Scientist: The target is the lipoyl-binding domain of glycine cleavage system H protein from Bacteroides thetaiotaomicron.

Target sequence: IAYVGITDYAQEQLGDIVFVDIPTVGETLEAGETFGTIEVVKTISDLFLPLAGEILEQNEALEENPELVNKDPYGEGWLIKMK

Starting antibody Fv, numbered sequentially along each chain: VH: QVQLPESGPRLVKPSETLSLTCSVSGESINNRRSLYTWIRQHPGKGLEWIGNIVAGVSPQYSPSLKTRLTISIDTSKNQFYLRLNSATAADTAVYYCARERRGPRTRDGPRIESAVWGQGTTVTVSS VL: DIVMTQSPLSLPVTPGEPASISCRSSQSLDRPNVYINLDWYLQKPGQSPQLLIYLVSNRASGVPDRFSGSGSGTYFTLKISRVEAEDVGVYYCMQYLQNSGTFGQGTKVEIK

This is the structural model for those sequences.
């Protein structure tokens, strides 16, 4: 089981996150494949999977509190669990 | 259904502040997937983007209007606002509010679930 | 500011025939790993604008499949495969990059 998120540098470069979409929960993807998207006001970027594997779950807290990606990228701001 | 009536004074004197309200009905304005936008259309001309706002996030403004412009949101009243200071005759236009809501991403990429525009309100800036 | 230039500005059409409108940006709209924010709107006579195409090529809800969008870089196209009388109005492209939006000047489509 691994947790995947973005770095503190990446969240700083992106700006204020308004939402995160992970449509790939339950799917098995290759390294480098897009597993979701992240949006700062009207600007949408792809999220790339760092390792091949199955997407087990997404961080449900990000529905109401997407700013956790900015505030706590290595803790509560995680995006997915995978294996 | 979502509706976005615009309201405010139809006549504004030069140097005064142009103030408009967009009242959002049929949904809560307090949603990070909803992008609210002000657009205007000068008489006989095309569309001009003014600015946008998402609840809980700082607004974005047209560079040409930025020094006079404030866009804000009041989630308790389910409204968002346009204030344009130091109005001139050049600010005479039909003003629209609009909202697009981002739906969940599909295999084809991000999608807009729905987009709605108000009917527009004419504001005249004249002595 | 990114300037959006539409061509043609006036487009008389015959129902049943194809139509094409182009939109050119003063700089590339491409950014690494970022979806291109190039949208198309239609303002029918006497109405508020409505979204037709978003993110270059995605049709908005309820938009017929005779409308399609394409492009990248600085050049984008809206195509109507078979024009219908209800398609008359002014078409606008719009870009959103650098936290700022700009519309093209519009293309008036009318029946000849």

Colleague: All the structures and binding outcomes here are computed, and none is measured.

Scientist: What does H:E100→Y do?

Colleague: H:E100, in CDR-H3, forms a salt bridge with target K42. The edit is predicted to be damaging. Tyrosine finds no stable contact, and the bridge from H:R33 to target D21 also disappears. Removing a negative partner for the lysine is the likely cost.

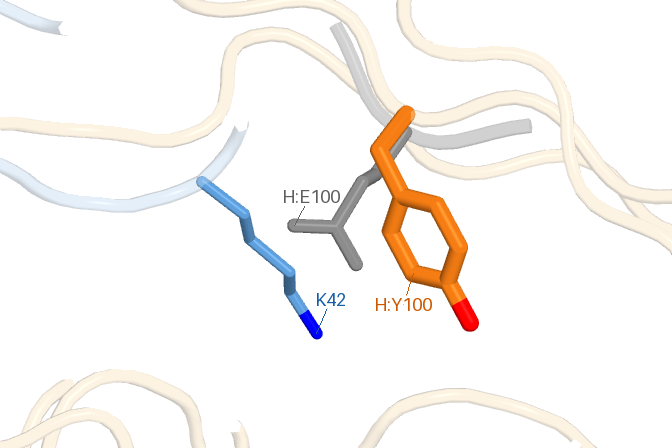
H:E100→Y beside target K42, with the old side chain gray, the new one orange and target residues blue. Here and below, any dashes link polar atoms that lie close in one sampled model; some don't hold up in repeat predictions, and the text doesn't count them.

Scientist: And H:R32→K, in CDR-H1?

Colleague: The arginine rests against target V18 and P66, bridges to E67 and hydrogen-bonds to the I17 backbone. Predicted affinity is about unchanged, so the baseline stays. Lysine keeps only the nonpolar contacts, suggesting that the polar ones add little.

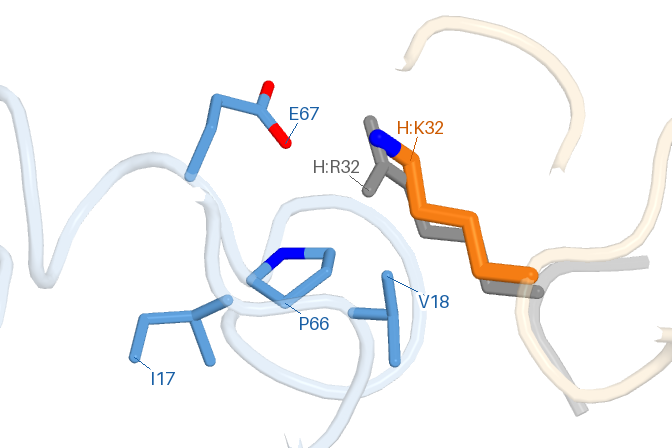
H:R32→K with target I17, V18, P66 and E67.

Scientist: What about H:R102→T?

Colleague: This CDR-H3 arginine lies against target F19 and I44 and pairs with E39. Threonine is predicted to be tolerated, though it isn't adopted. It retains just the F19 contact, so the E39 bridge appears dispensable.

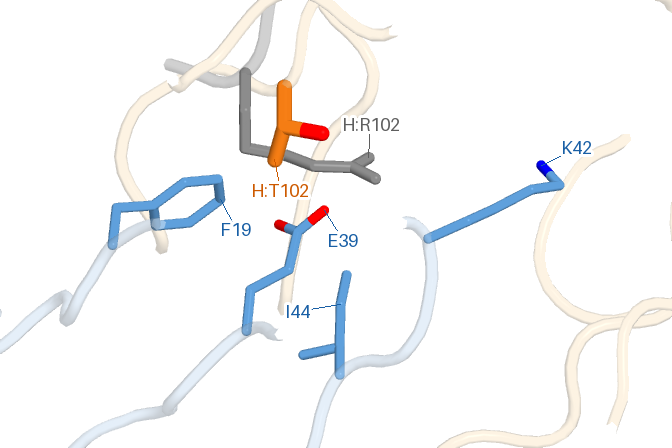
H:R102→T with target F19, E39, K42 and I44.

Scientist: On the light chain, how does L:Y35→L fare?

Colleague: In CDR-L1, L:Y35 touches target I44 and D46, hydrogen-bonds to D46 and pairs backbone to backbone with I44. The calculation sees no real difference, and tyrosine stays. Leucine loses D46 but preserves the backbone bond and packing at I44, which may be what matters most.

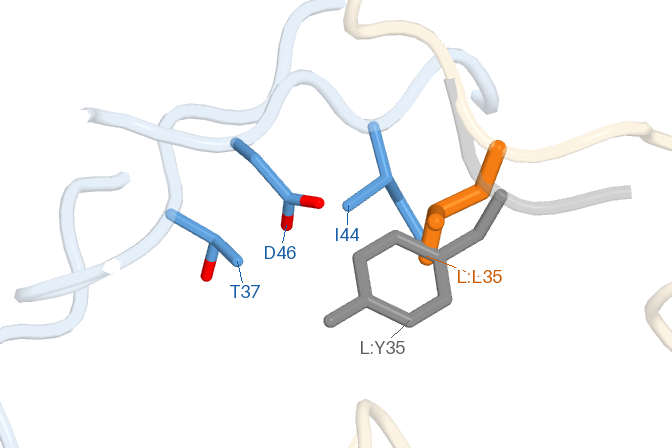
L:Y35→L with target T37, I44 and D46.

Scientist: What happens with H:P110→L?

Colleague: The proline, in CDR-H3, sits against target I44. The modelled interaction stays about level, and the baseline stands. Leucine makes no lasting target contact, so the proline's packing probably contributes little.

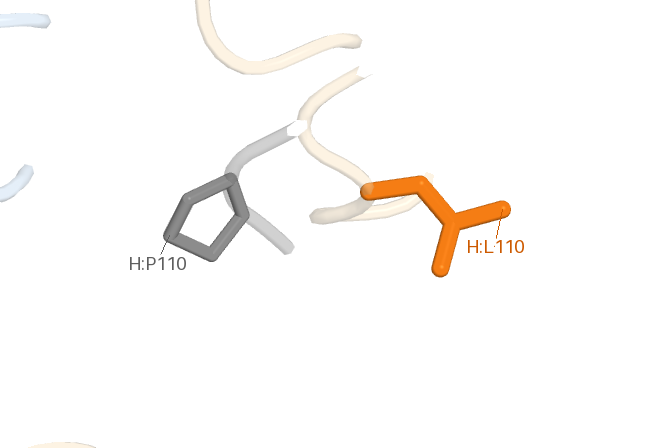
H:P110→L, with the old binder overlaid on the new pose and no target residue near enough to draw.

Scientist: Suppose we take H:R33→F.

Colleague: H:R33, in CDR-H1, leans on target F19 and forms a salt bridge with D21. This mutant is predicted to bind more weakly. Phenylalanine still meets F19 but cannot pair with the aspartate, and a new bond from H:R32 to the target E64 backbone apparently doesn't compensate.

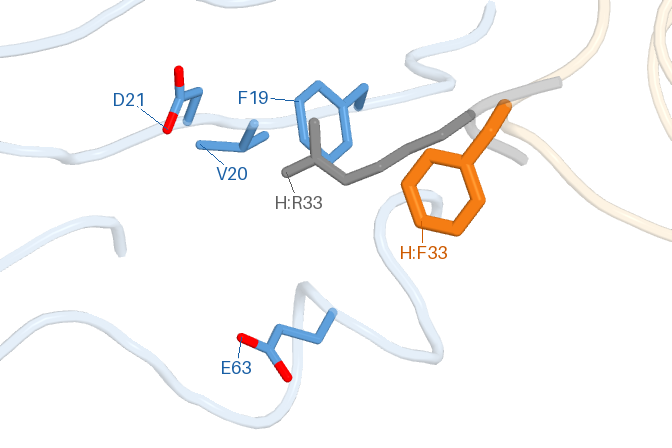
H:R33→F with target F19, V20, D21 and E63.

Scientist: And L:D39→F?

Colleague: That CDR-L1 aspartate is another salt-bridge partner of target K42. The edit is disfavored by the calculation. The ring touches the lysine without balancing its charge, while L:N37 loses its packing there and L:N33 loses its backbone bond to target D46. K42 seems to need acidic neighbors.

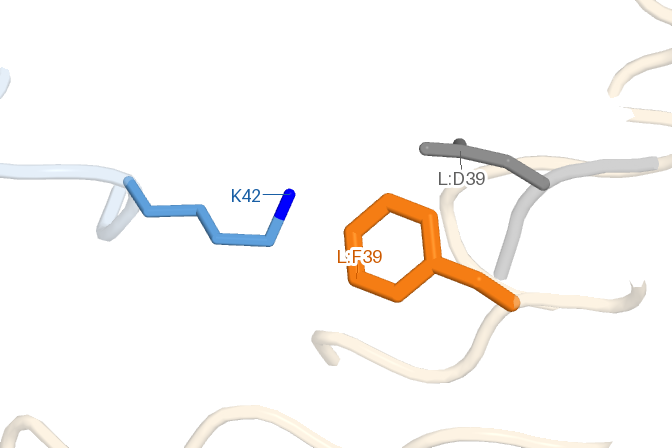
L:D39→F beside target K42.

Scientist: How about H:R33→K + L:L55→E?

Colleague: H:R33 has its contacts with target F19 and D21, while L:L55, in CDR-L2, only grazes I44. Predicted affinity decreases. The lysine keeps F19 but pairs with E63 instead of D21, and the glutamate remains marginal. Losing D21 could explain it, though the two edits can't be separated.

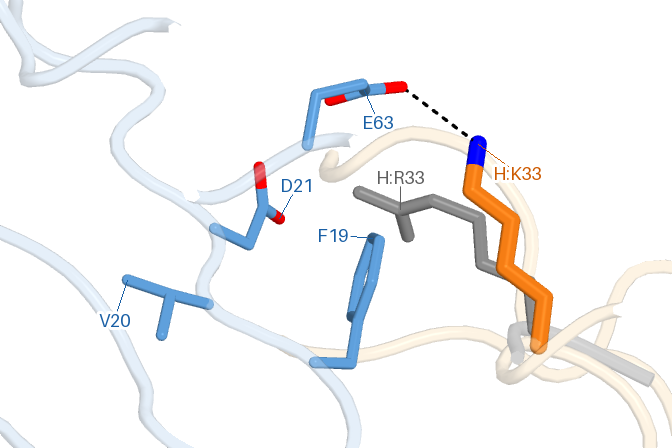
H:R33→K with target F19, V20, D21 and E63.

Scientist: What comes of H:R32→P + H:R105→K?

Colleague: H:R32 reaches target I17, V18, P66 and E67, and H:R105, in CDR-H3, lies along D21, P23 and T37. The modelled interaction gets weaker. Proline merely brushes V18, while the lysine keeps D21, hydrogen-bonds to Q58 and bridges to E63. Lost packing at H:32 is a plausible cause, but neither edit appears alone.

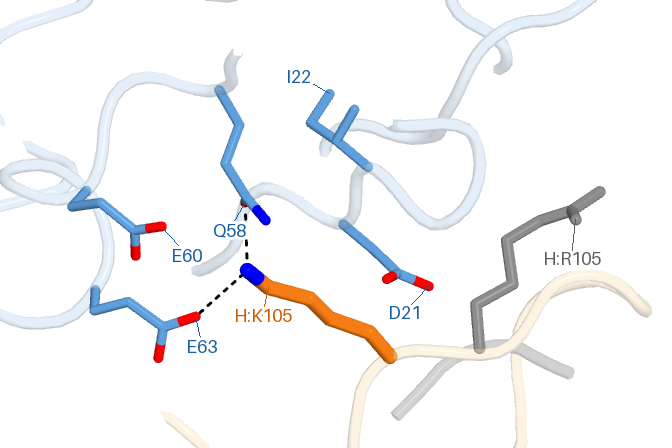
H:R105→K with target D21, Q58 and E63, the old binder overlaid on the new pose.

Scientist: What about H:P104→K + L:N33→G?

Colleague: H:P104, in CDR-H3, hardly reaches target D21. L:N33, in CDR-L1, touches F48 and shares a backbone hydrogen bond with D46. The pair is predicted to be advantageous and becomes the baseline. Lysine gains a salt bridge to E63, while glycine gives up F48 but keeps the backbone bond. Added positive charge may suit this acidic surface, although either edit could be responsible.

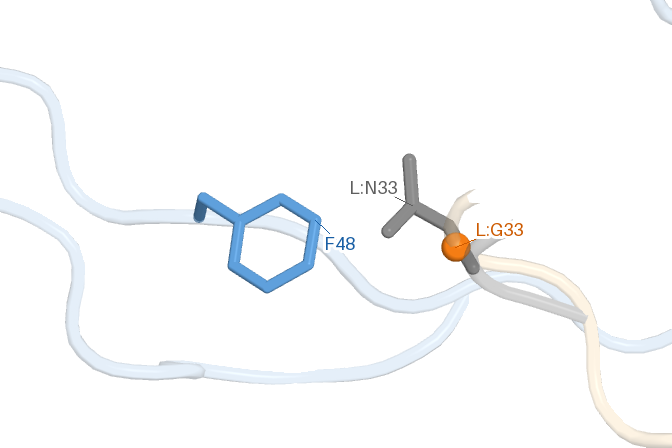
L:N33→G beside target F48.

Scientist: From there, what does H:V54→Y do?

Colleague: This CDR-H2 valine nestles against target V18 and V41. The mutant is disfavored by the calculation. Tyrosine keeps those contacts and adds a hydrogen bond to E39, so the contacts don't explain the result. The spot may simply suit a smaller side chain.

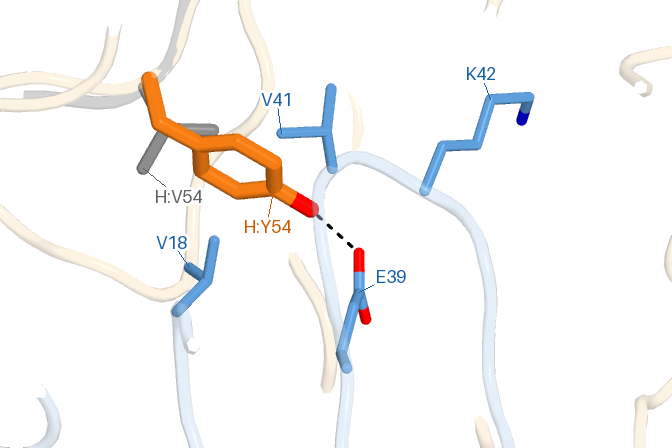
H:V54→Y with target V18, E39, V41 and K42.

Scientist: And H:R105→A?

Colleague: In the current baseline, the arginine touches target D21 and T37, bridges to D46 and bonds to D21 through its own backbone. Predicted affinity increases, and alanine is carried forward. The D21 packing and backbone bond survive, while L:Y35 now reaches target T37 and H:R107 settles against E27. Removing the long side chain may let these neighbors fit better.

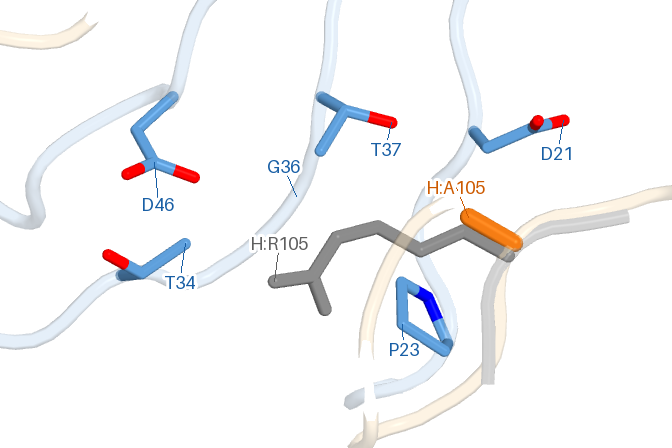
H:R105→A with target D21, P23, T37 and D46.

Scientist: What does alanine do in H:R33→A?

Colleague: Here the arginine still contacts target F19 and bridges to D21. The edit is predicted to be damaging. F19 contact remains, but the bridge goes, along with H:A105's packing against D21 and L:Y35's hydrogen bond to target D46. Every replacement at H:33 so far loses the D21 bridge, which points to that pairing as important.

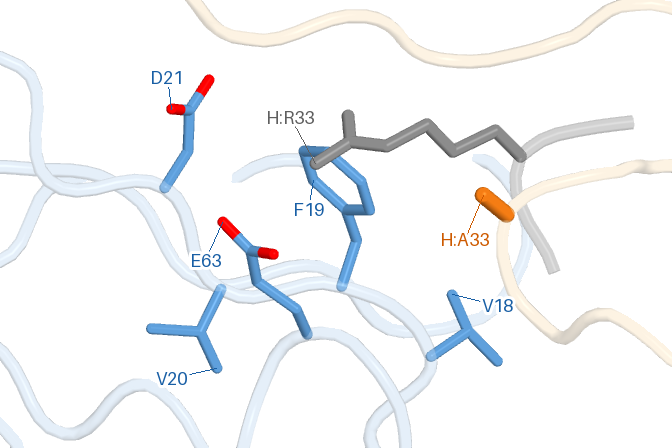
H:R33→A with target V18, F19, D21 and E63.

Scientist: How does H:Q60→N fare?

Colleague: H:Q60, in CDR-H2, has no persistent contact with the target. The mutant is predicted to bind more tightly and becomes the baseline. Asparagine only skims target V41, and a close approach between the positive charges of H:R102 and target K42 disappears. That relief might help, but any effect would be indirect.

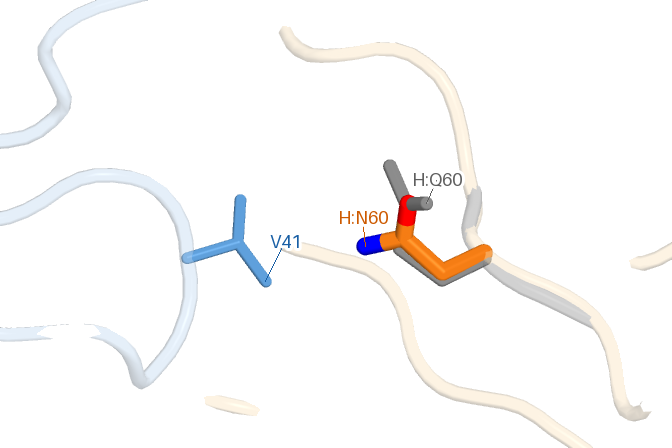
H:Q60→N beside target V41.

Scientist: What about L:Y35→D?

Colleague: The tyrosine now covers target T37, I44 and D46, with its hydrogen bonds to D46 and the I44 backbone. The modelled interaction gets much weaker. Aspartate holds on to I44 but puts a negative charge beside D46, and H:R102 again nears target K42. Since leucine is tolerated in the starting design, repulsion is a likelier cause than loss of the ring alone.

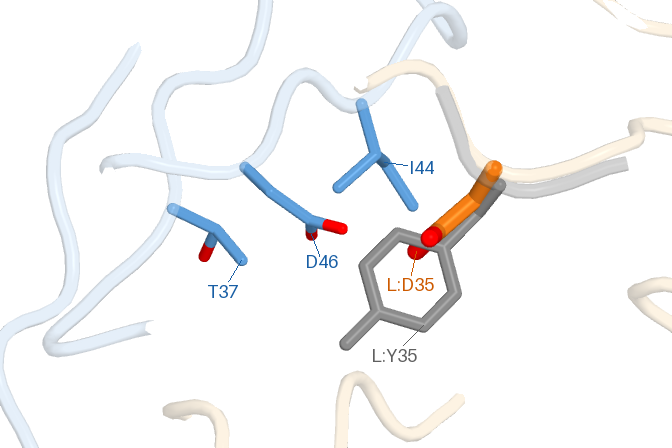
L:Y35→D with target T37, I44 and D46.

Scientist: And H:N60→D + L:N37→D?

Colleague: H:N60 is just within reach of target V41. L:N37, in CDR-L1, lies against K42 and hydrogen-bonds to its backbone. Predicted affinity decreases. H:D60 stays peripheral, L:D37 trades the backbone bond for a salt bridge to K42, and H:R102 sits close to that lysine again. K42 already has acidic partners, so another may not repay the lost bond, though either edit could carry the cost.

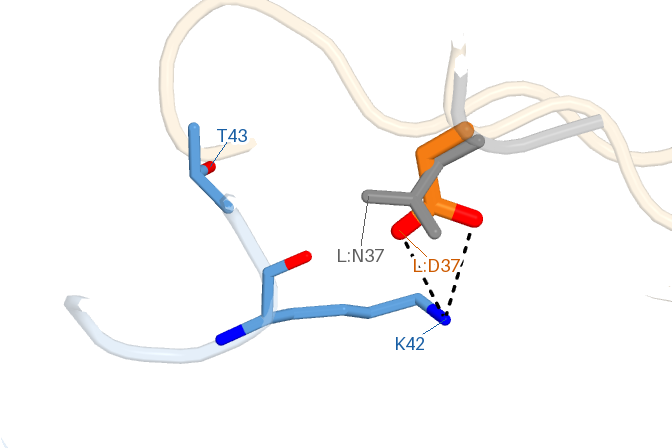
L:N37→D with target K42 and T43.

Scientist: What happens with L:Y35→P + L:N37→Y?

Colleague: L:Y35 spans target T37, I44 and D46 and bonds to the I44 backbone, while L:N37 holds K42. The combination is strongly disfavored by the calculation. L:Y37 touches K42 and T43 and bonds to the K42 and I44 backbones, but L:P35 keeps only its packing against I44. Proline has no backbone NH to donate, so the broken backbone pairing is a likely cause, though it isn't isolated.

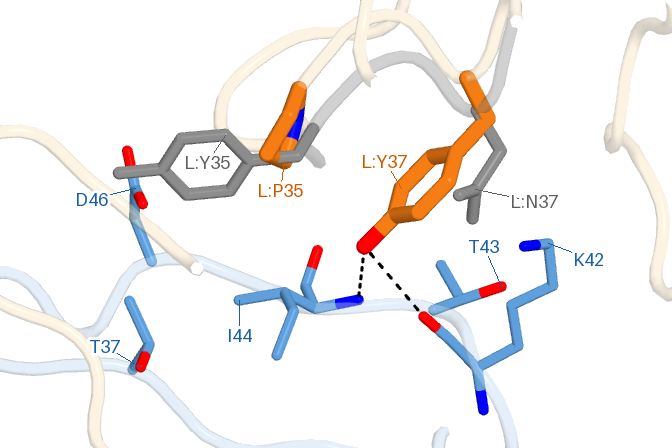
L:Y35→P + L:N37→Y with target T37, K42, T43, I44 and D46.

Scientist: And L:G33→N + L:Y96→S?

Colleague: L:G33 shares its backbone bond with target D46, and L:Y96, in CDR-L3, presses against K42. This mutant is predicted to bind far more weakly. The restored asparagine keeps the bond and regains F48, and serine still touches K42, so the contacts offer no clear explanation. Serine may shelter the lysine less well than a ring does, but undoing the glycine could also matter.

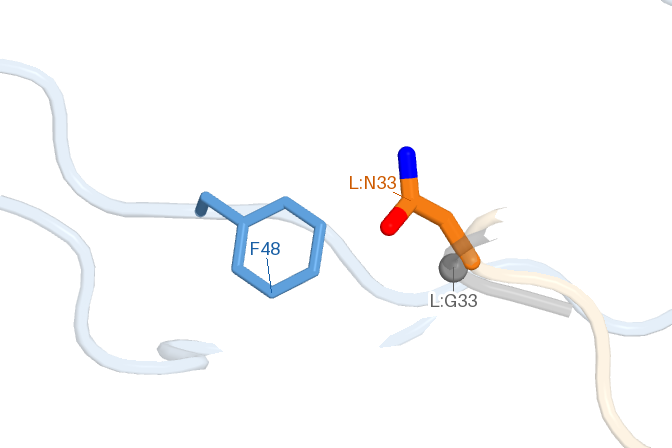
L:G33→N beside target F48.

Scientist: Which design comes out best overall?

Colleague: The one carrying H:Q60→N + H:P104→K + H:R105→A + L:N33→G. It is predicted to bind far more tightly than the start, and its interface is modelled with confidence.

Final sequence: VH: QVQLPESGPRLVKPSETLSLTCSVSGESINNRRSLYTWIRQHPGKGLEWIGNIVAGVSPNYSPSLKTRLTISIDTSKNQFYLRLNSATAADTAVYYCARERRGKATRDGPRIESAVWGQGTTVTVSS VL: DIVMTQSPLSLPVTPGEPASISCRSSQSLDRPGVYINLDWYLQKPGQSPQLLIYLVSNRASGVPDRFSGSGSGTYFTLKISRVEAEDVGVYYCMQYLQNSGTFGQGTKVEIK

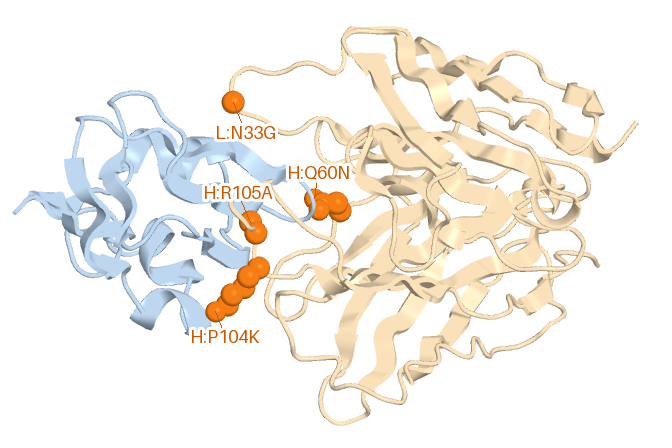
The final complex, with the target pale blue, the binder pale orange and side chains that differ from the start as orange spheres.

Scientist: So what does this target want from a binder?

Colleague: The predictions favor acidic side chains at H:100 and L:39 around target K42, and arginine at H:33 to cover F19 and pair with D21. They also favor CDR-L1 backbone bonds to target I44 and D46, with tyrosine or leucine at L:35. On the evidence of paired edits only, L:N37 and L:Y96 are worth keeping beside K42, as is H:K104, which reaches E63, together with L:G33.

Compact side chains do better in the calculation at H:54, H:60 and H:105, where it prefers valine, asparagine and alanine. H:102 and H:110 have some latitude, and H:32 accepts lysine. The predictions argue against aromatic replacements for the acids around K42, a negative charge next to target D46 and, less certainly, proline at L:35 or H:32. An extra hydrogen bond or salt bridge does not by itself ensure higher predicted affinity.